The nanobody covers a largely helical face of its target, a DUF6630 domain-containing protein from Bacillota. This surface is rich in glutamate and aspartate, with hydrophobic side chains among them and a loop running between its helical stretches. All structures and outcomes here come from computation, not from measurement.

The target sequence is: MAMEDIVGIIFEDIEEVKPILSDSEGNDLEGNDLSEAILEYGISEGKFLCVDYGGEEGSEIINYIMDYEFSHGIELATQEELEELDEMEYDDLTDKIKEVNKILEKAGYGLFCFPTGSDFYELFIAKLEDKEKLLEEKIVDDEELPLEERYIQYYV

The starting binder is: QLQLVESGGGLVQAGGSLRLSCTASGSYTRIGWFRQGPGKEREFVAVIFADNGRTYYVDSVKGRFTISRDNAKNTLYLQMNSLKSEDTAVYYCAAIVRGDGAETYWGKGTRVTVSS

Co-folded model of the target and the binder:
Amino acid sequence: MAMEDIVGIIFEDIEEVKPILSDSEGNDLEGNDLSEAILEYGISEGKFLCVDYGGEEGSEIINYIMDYEFSHGIELATQEELEELDEMEYDDLTDKIKEVNKILEKAGYGLFCFPTGSDFYELFIAKLEDKEKLLEEKIVDDEELPLEERYIQYYV
Amino acid sequence: QLQLVESGGGLVQAGGSLRLSCTASGSYTRIGWFRQGPGKEREFVAVIFADNGRTYYVDSVKGRFTISRDNAKNTLYLQMNSLKSEDTAVYYCAAIVRGDGAETYWGKGTRVTVSS
């Protein structure tokens, strides 16, 4: 039930997502099978922004912000803020994500990282009012993994 | 209700130019162009911010495309030069209107085909 809330926050159209939350026999997915299905859906449908740990190759984060604004009819960043982000150099993508979050937080939003277990960040924008729910939910049930591979992360 | 009407699309040879137009029926805070190529997701191309008239472009079109507007006609333009086959797409005009429950309005799109 708590994972269904997370799915609703991330994807917003729960009716479109519900079929992928079940196995081939119609049983509800649970545990790590559910979290894997969510990750695969977010990637395959372009709901997550995928960025290599080595960083952006272009303006992928800016494009994602602009697409989110126009898809949702909201304003998240000023032109000056977009230029500052576009001109920013970084070695670690999380440093860029922190700067993005300084901007998005003023609008009541944030850029979150879905756990992957891979060499990619899988990013999504969500409302800050949902931050507590997003961060406290155990996505991957495997105590041998680091926290970053088990929980949604939010860098500030 | 804001209405956006695009025109100017067509068939053009690689290296050629086209100018797209989008006439808006009212006010907006941001207006820009998106495009959707065959089998691809829609992507941002360029935007004008109404309050200061400043522009921002996706990297793949910088130096080749110019977004501009004629405020007297409430018309947005996209001048596309040095066209490449990768620019083949349906181009959409889109605008954000600030208000109670800010909304985005989309045009029907205009098709641009760049032949090699």

Numbering runs sequentially along each chain and follows no antibody scheme. At the start, the binder's Phe34, Val47, Ala94, Ile96, Thr104 and Trp106 gather around target Phe70, while binder Phe44 rests on target Met66. Binder Arg30 forms salt bridges with target Glu69 and Glu75. Each trial makes substitutions in the parent, meaning the best design so far, and is judged against it.

Trial 1 makes E103S. The predicted verdict is neutral. Binder Glu103 only grazes Gly73 in the target's loop, and serine does the same. Removing a negative charge near an acidic target might seem useful, but this side chain is probably too peripheral to matter. The starting design remains the parent.

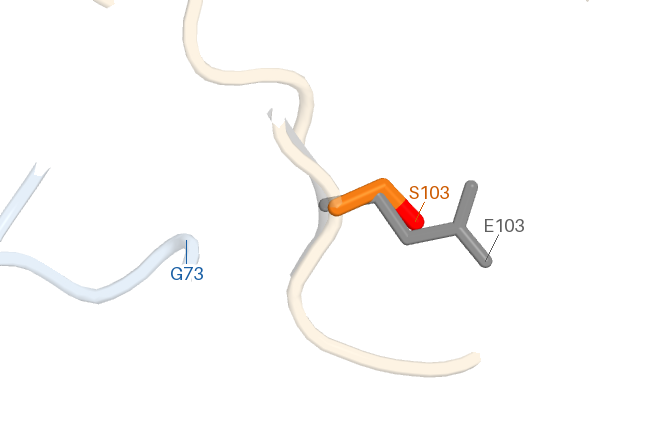
E103S beside target Gly73, with the old side chain in gray, the new one in orange and the target in blue. In every panel, a dashed line is a polar contact in that particular model; a bond that most other predictions lack is treated as absent in the text.

Trial 2 combines F49Y and Y56F. With these substitutions, binding is expected to stay about level with the parent. Binder Phe49 lies against target Thr78 and Gln79, whereas tyrosine keeps only Gln79. At binder position 56, removing the hydroxyl costs a hydrogen bond to target Asp86, but the ring still meets Ile62 and Asp86 and adds Leu82 and Glu83. These changes may offset one another, and neither is kept.

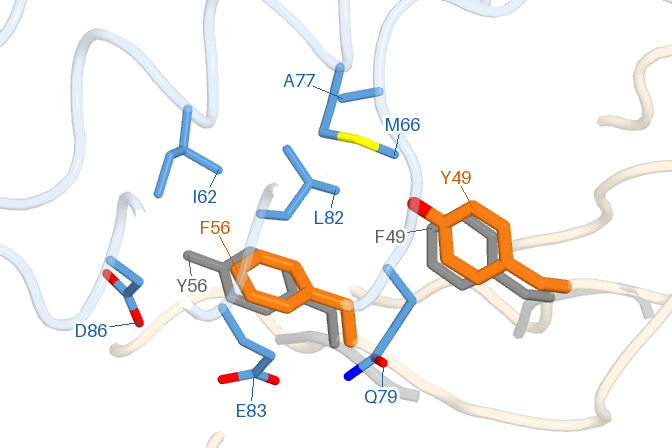
F49Y and Y56F among target Ile62, Gln79, Leu82, Glu83 and Asp86.

In trial 3, R54T with A94V pushes predicted binding sharply downward. Binder Arg54 has a salt bridge to target Glu80, which threonine gives up, although it hydrogen-bonds to Gln79 and Glu83. Binder Val94 touches target Phe70 just as alanine does, and binder Tyr56 loses its hydrogen bond to target Asp86. Lost charge or crowding by valine could be responsible, but the pair cannot tell us which.

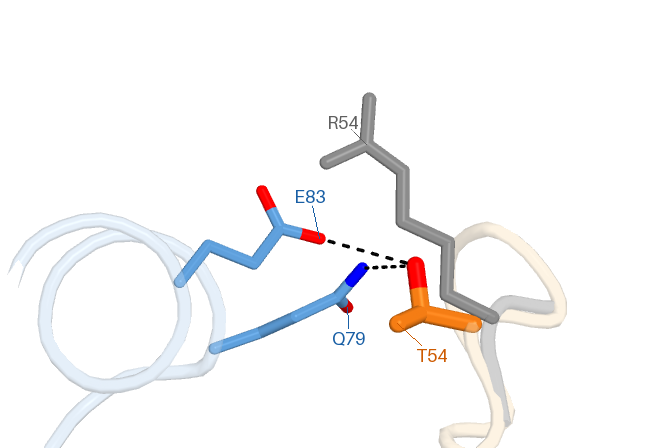
R54T near target Gln79 and Glu83, with the old binder laid onto the new pose.

In trial 4, the verdict on F49L with A102D is improved predicted binding. Binder Leu49 keeps the contact with target Gln79 and lets go of Thr78. Binder Ala102 only brushes target His72 and Gly73, while aspartate sits against Ile74 and hydrogen-bonds to the Glu75 backbone. Elsewhere, binder Arg30 gains contact with target Phe70, and binder Arg54 loses its bridge to target Glu80. This comparison alone credits neither substitution, and both pass into the new parent.

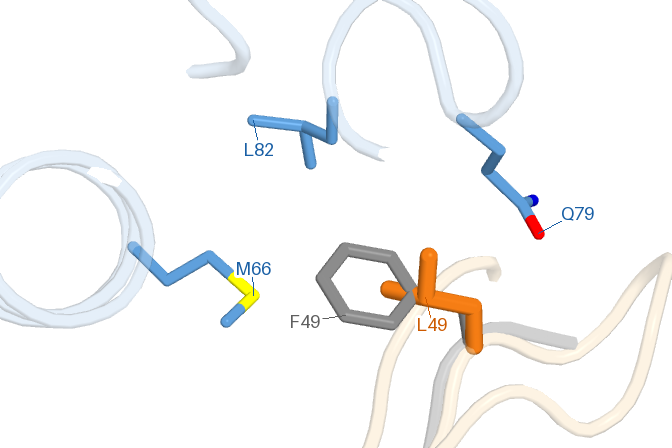
F49L near target Met66, Gln79 and Leu82, with the old binder laid onto the new pose.

Trial 5 makes D102A. The predicted verdict is a gain. Binder Ala102 stays against target Ile74 without the hydrogen bond to the Glu75 backbone. Plausibly, that bond does not repay the cost of holding a carboxylate near an acidic surface. This variant becomes the parent. It differs from the start only by F49L, so we can now credit the leucine, which here touches target Gln79 and Leu82.

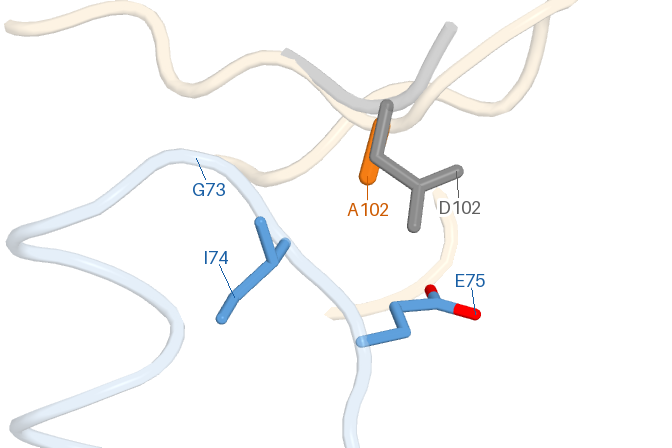
D102A beside target Gly73, Ile74 and Glu75.

Trial 6 combines I96F and R98L. Once both are in place, modelled binding stays roughly level with the parent. Binder Phe96 retains isoleucine's contacts with target Glu69, Phe70 and Glu75 and adds Ile74. Binder Arg98 has no stable partner in this parent, whereas leucine leans on target Glu75. However, binder Thr29 and Arg30 lose their hold on that glutamate, so new packing seems to be traded for polar bonds. The parent stays.

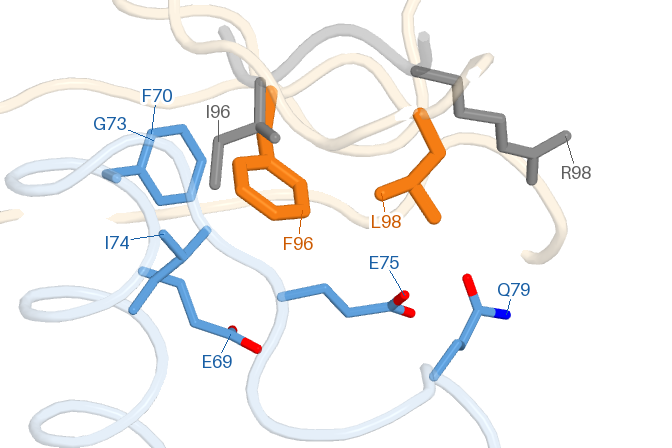
I96F and R98L with target Glu69, Phe70, Ile74 and Glu75.

In trial 7, R30F with T104Y drives predicted binding far down, and the variant cannot be placed reliably on the target. In the parent, binder Arg30 bridges target Glu69 and Glu75 and hydrogen-bonds to the Ala77 backbone, none of which a phenyl ring can do. Binder Thr104 bonds to the backbone of target Phe70, where tyrosine may be too bulky. Either change could account for the loss.

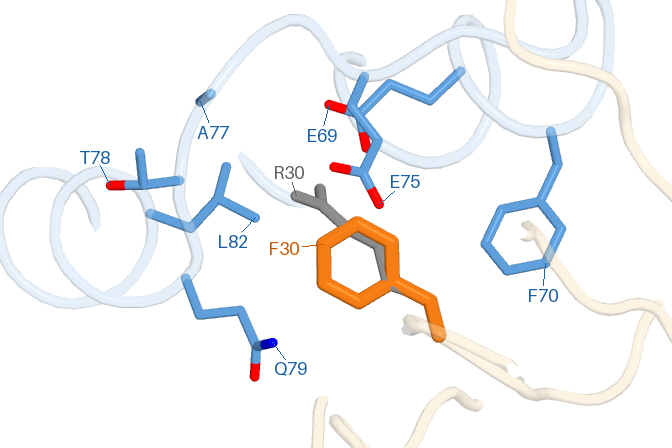
R30F near target Glu69, Phe70, Glu75 and Ala77, with the variant laid onto the parent's pose.

In trial 8, the verdict on T29D with L49F is reduced predicted binding. Binder Thr29 hydrogen-bonds to target Glu75, but aspartate finds no lasting contact, perhaps because like charges repel. Neighbouring binder Arg30 also loses its links to target Glu75 and Ala77. Binder Phe49 touches target Met66 in place of Leu82. Since phenylalanine already ranks below leucine here, the aspartate's share of the loss is uncertain.

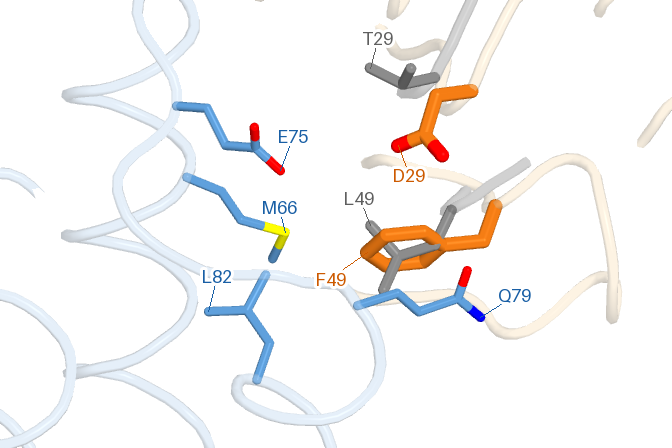
T29D and L49F with target Met66, Glu75, Gln79 and Leu82.

Trial 9 makes R54Q and I96T. The predicted verdict is a large loss, with no trustworthy model of the complex. In the parent, binder Arg54 pairs with target Glu83, Asp86 and Glu87, an acidic cluster whose charge glutamine cannot balance. Binder Ile96 lies against target Glu69, Phe70 and Glu75, and threonine offers less nonpolar surface. Both are plausible costs, and they cannot be separated here.

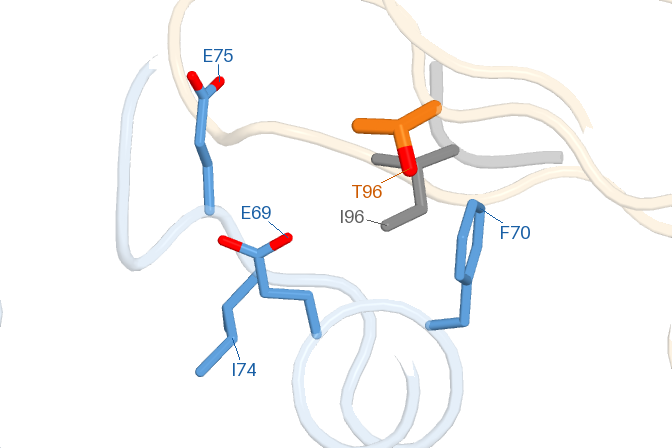
I96T beside target Glu69, Phe70, Ile74 and Glu75.

Trial 10 takes R98L alone. With this substitution, binding is expected to decrease relative to the parent. Binder Leu98 again reaches target Glu75, where arginine has no steady contact. Meanwhile binder Thr29 loses its hydrogen bond to that residue, and binder Arg30 and Ile96 stop packing against it. Leucine appears to displace more useful partners, which suggests that I96F compensates for it in trial 6.

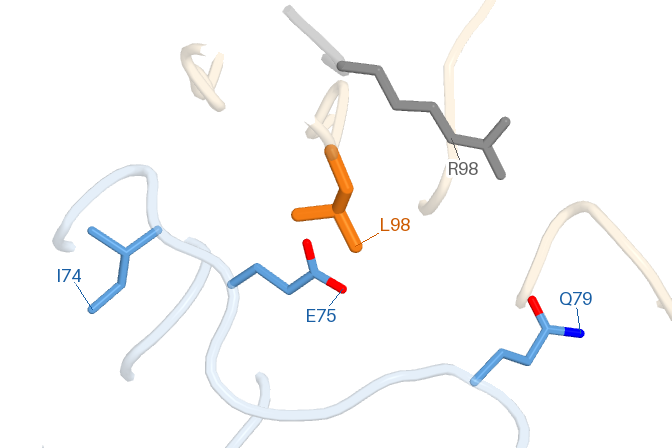
R98L near target Ile74, Glu75 and Gln79.

In trial 11, L49T sends predicted binding steeply downward. Binder Thr49 still meets target Gln79 but no longer reaches Leu82. Binder Thr29, Arg30 and Ile96 also lose contacts with target Glu75. A shorter, more polar side chain seems to give up hydrophobic packing and unsettle the neighbouring interface.

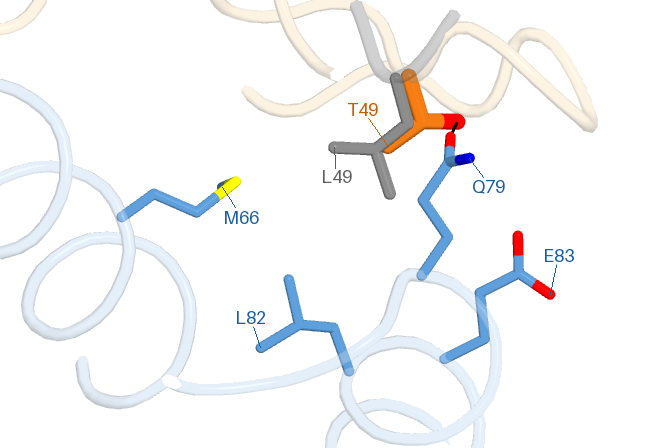
L49T among target Met66, Gln79, Leu82 and Glu83.

In trial 12, the verdict on T29Y with V47I is greatly reduced predicted binding. Binder Tyr29 keeps the hydrogen bond to target Glu75 and adds packing there and on Gln79. Binder Ile47, like valine, touches target Met66 and Phe70. Yet binder Phe44 comes away from target Met66, and binder Arg30 and Ile96 lose packing on target Glu75. Extra bulk at either site may push neighbours out of position.

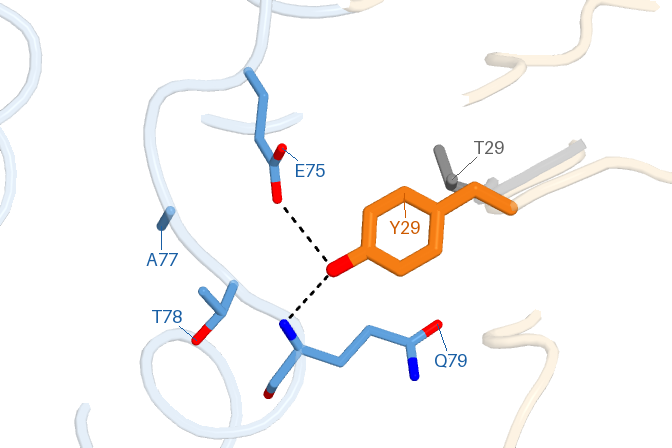
T29Y beside target Glu75, Ala77, Thr78 and Gln79.

Trial 13 makes T29H. The predicted verdict is a loss. Binder His29 preserves the hydrogen bond to target Glu75 and also reaches Gln79, but binder Arg30 and Ile96 again stop packing on that glutamate. As with tyrosine, keeping the hydrogen bond is not enough. We can infer that a small, neutral donor fits this position better than a ring.

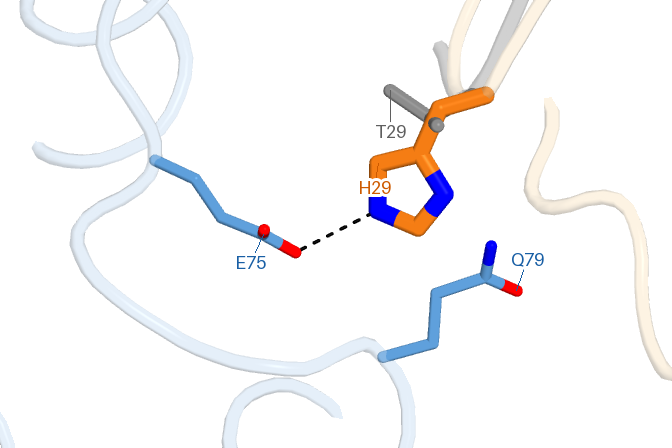
T29H with target Glu75 and Gln79.

Trial 14 makes T104S. In this variant, binding is expected to remain about level with the parent. Serine and threonine at binder position 104 both rest against target Phe70 and hydrogen-bond to its backbone. Threonine's extra methyl group therefore appears dispensable. With no clear gain, the parent keeps Thr104.

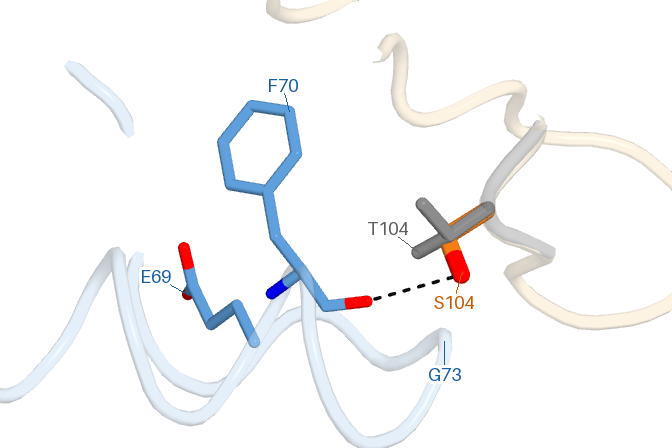
T104S beside target Glu69, Phe70 and Gly73.

In trial 15, R30E with Y56E pushes predicted binding far downward and leaves no dependable pose. Binder position 30 now carries the same charge as its former partners, target Glu69 and Glu75. Binder position 56 exchanges a ring lying on target Ile62, Met66 and Asp86 for another carboxylate. Repulsion is a likely explanation, though we cannot divide it between the sites.

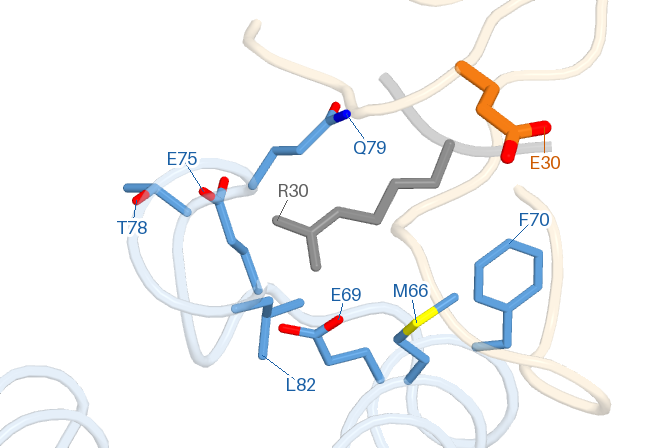
R30E among target Glu69, Phe70, Glu75 and Gln79.

In trial 16, the verdict on Y56K with A94N is much weaker predicted binding, and the binder's placement is uncertain. Lysine might complement target Asp86, but it removes the binder's aromatic ring from target Ile62 and Met66. Asparagine puts a larger, polar group where binder Ala94 meets target Phe70. Lost hydrophobic fit at either site may outweigh any benefit from the charge.

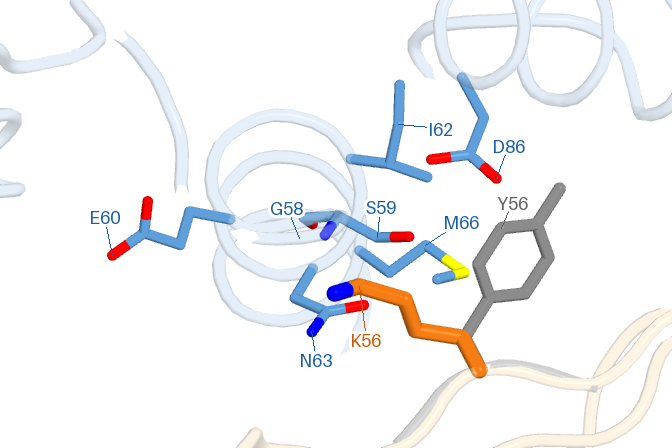
Y56K near target Ile62, Asn63, Met66 and Asp86, with the variant laid onto the parent's pose.

Trial 17 makes L49S. The predicted verdict is a large loss. Binder Ser49 keeps target Gln79 but loses Leu82, and contacts around target Glu75 fall away as they do with threonine. New hydrogen bonds from binder Arg30 and Tyr56 to target Gln79 do not make up the difference. This supports the inference that position 49 needs nonpolar reach.

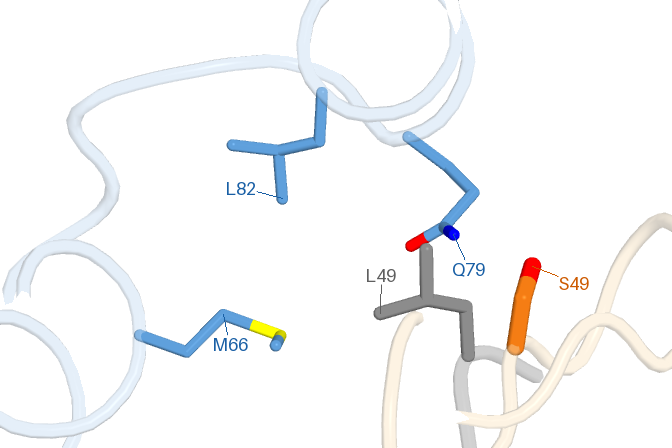
L49S with target Met66, Gln79 and Leu82.

Trial 18 combines D51L and E103A. With both present, binding is expected to fall far below that of the parent. Binder Asp51 packs against target Gln79 and makes both side-chain and backbone hydrogen bonds with it, while leucine keeps only the backbone bond. Binder position 103 merely skims target Gly73 before and after. Because E103S is neutral in trial 1, suspicion falls on D51L, although it is not tested alone.

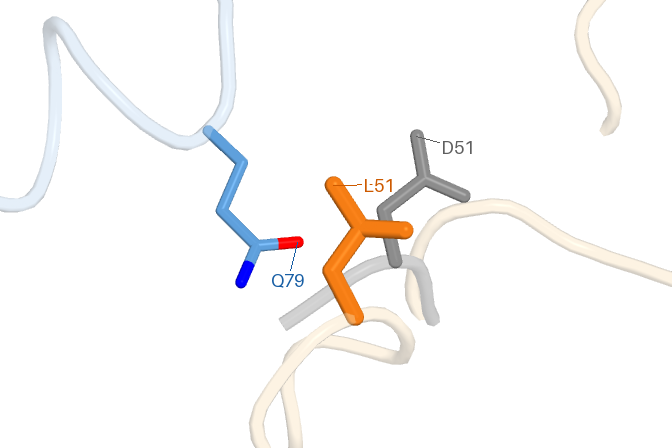
D51L beside target Gln79.

The best design overall is the parent established in trial 5. It carries only F49L, ranks far above the start in predicted binding, and has a confidently modelled interface.

Its sequence is: QLQLVESGGGLVQAGGSLRLSCTASGSYTRIGWFRQGPGKEREFVAVILADNGRTYYVDSVKGRFTISRDNAKNTLYLQMNSLKSEDTAVYYCAAIVRGDGAETYWGKGTRVTVSS

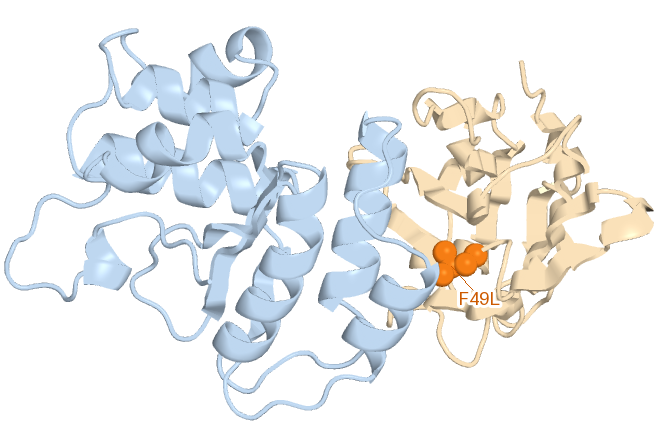
The whole final complex, with the target in pale blue, the binder in pale orange and the substituted Leu49 side chain as orange spheres.

The predictions favor a binder that covers the target's hydrophobic side chains and meets nearby acids with positive charge. The clearest preference is at binder position 49, where leucine reaches target Leu82 and outranks phenylalanine, threonine and serine. Around target Met66 and Phe70, the favored binder keeps aromatic Phe34, Phe44, Tyr56 and Trp106, aliphatic Val47 and Ile96, a small Ala94, and threonine or serine at 104.

For polar contacts, the predictions favor binder Thr29 beside target Glu75. They also support binder Arg30 against target Glu69 and Glu75, binder Arg54 against target Glu83, Asp86 and Glu87, and binder Asp51 against target Gln79, though that evidence comes from paired substitutions. Binder position 103 appears tolerant. The things to avoid are new acids facing this acidic surface, small polar residues at binder position 49, rings at 29, and added contacts that disturb the existing network around target Glu75.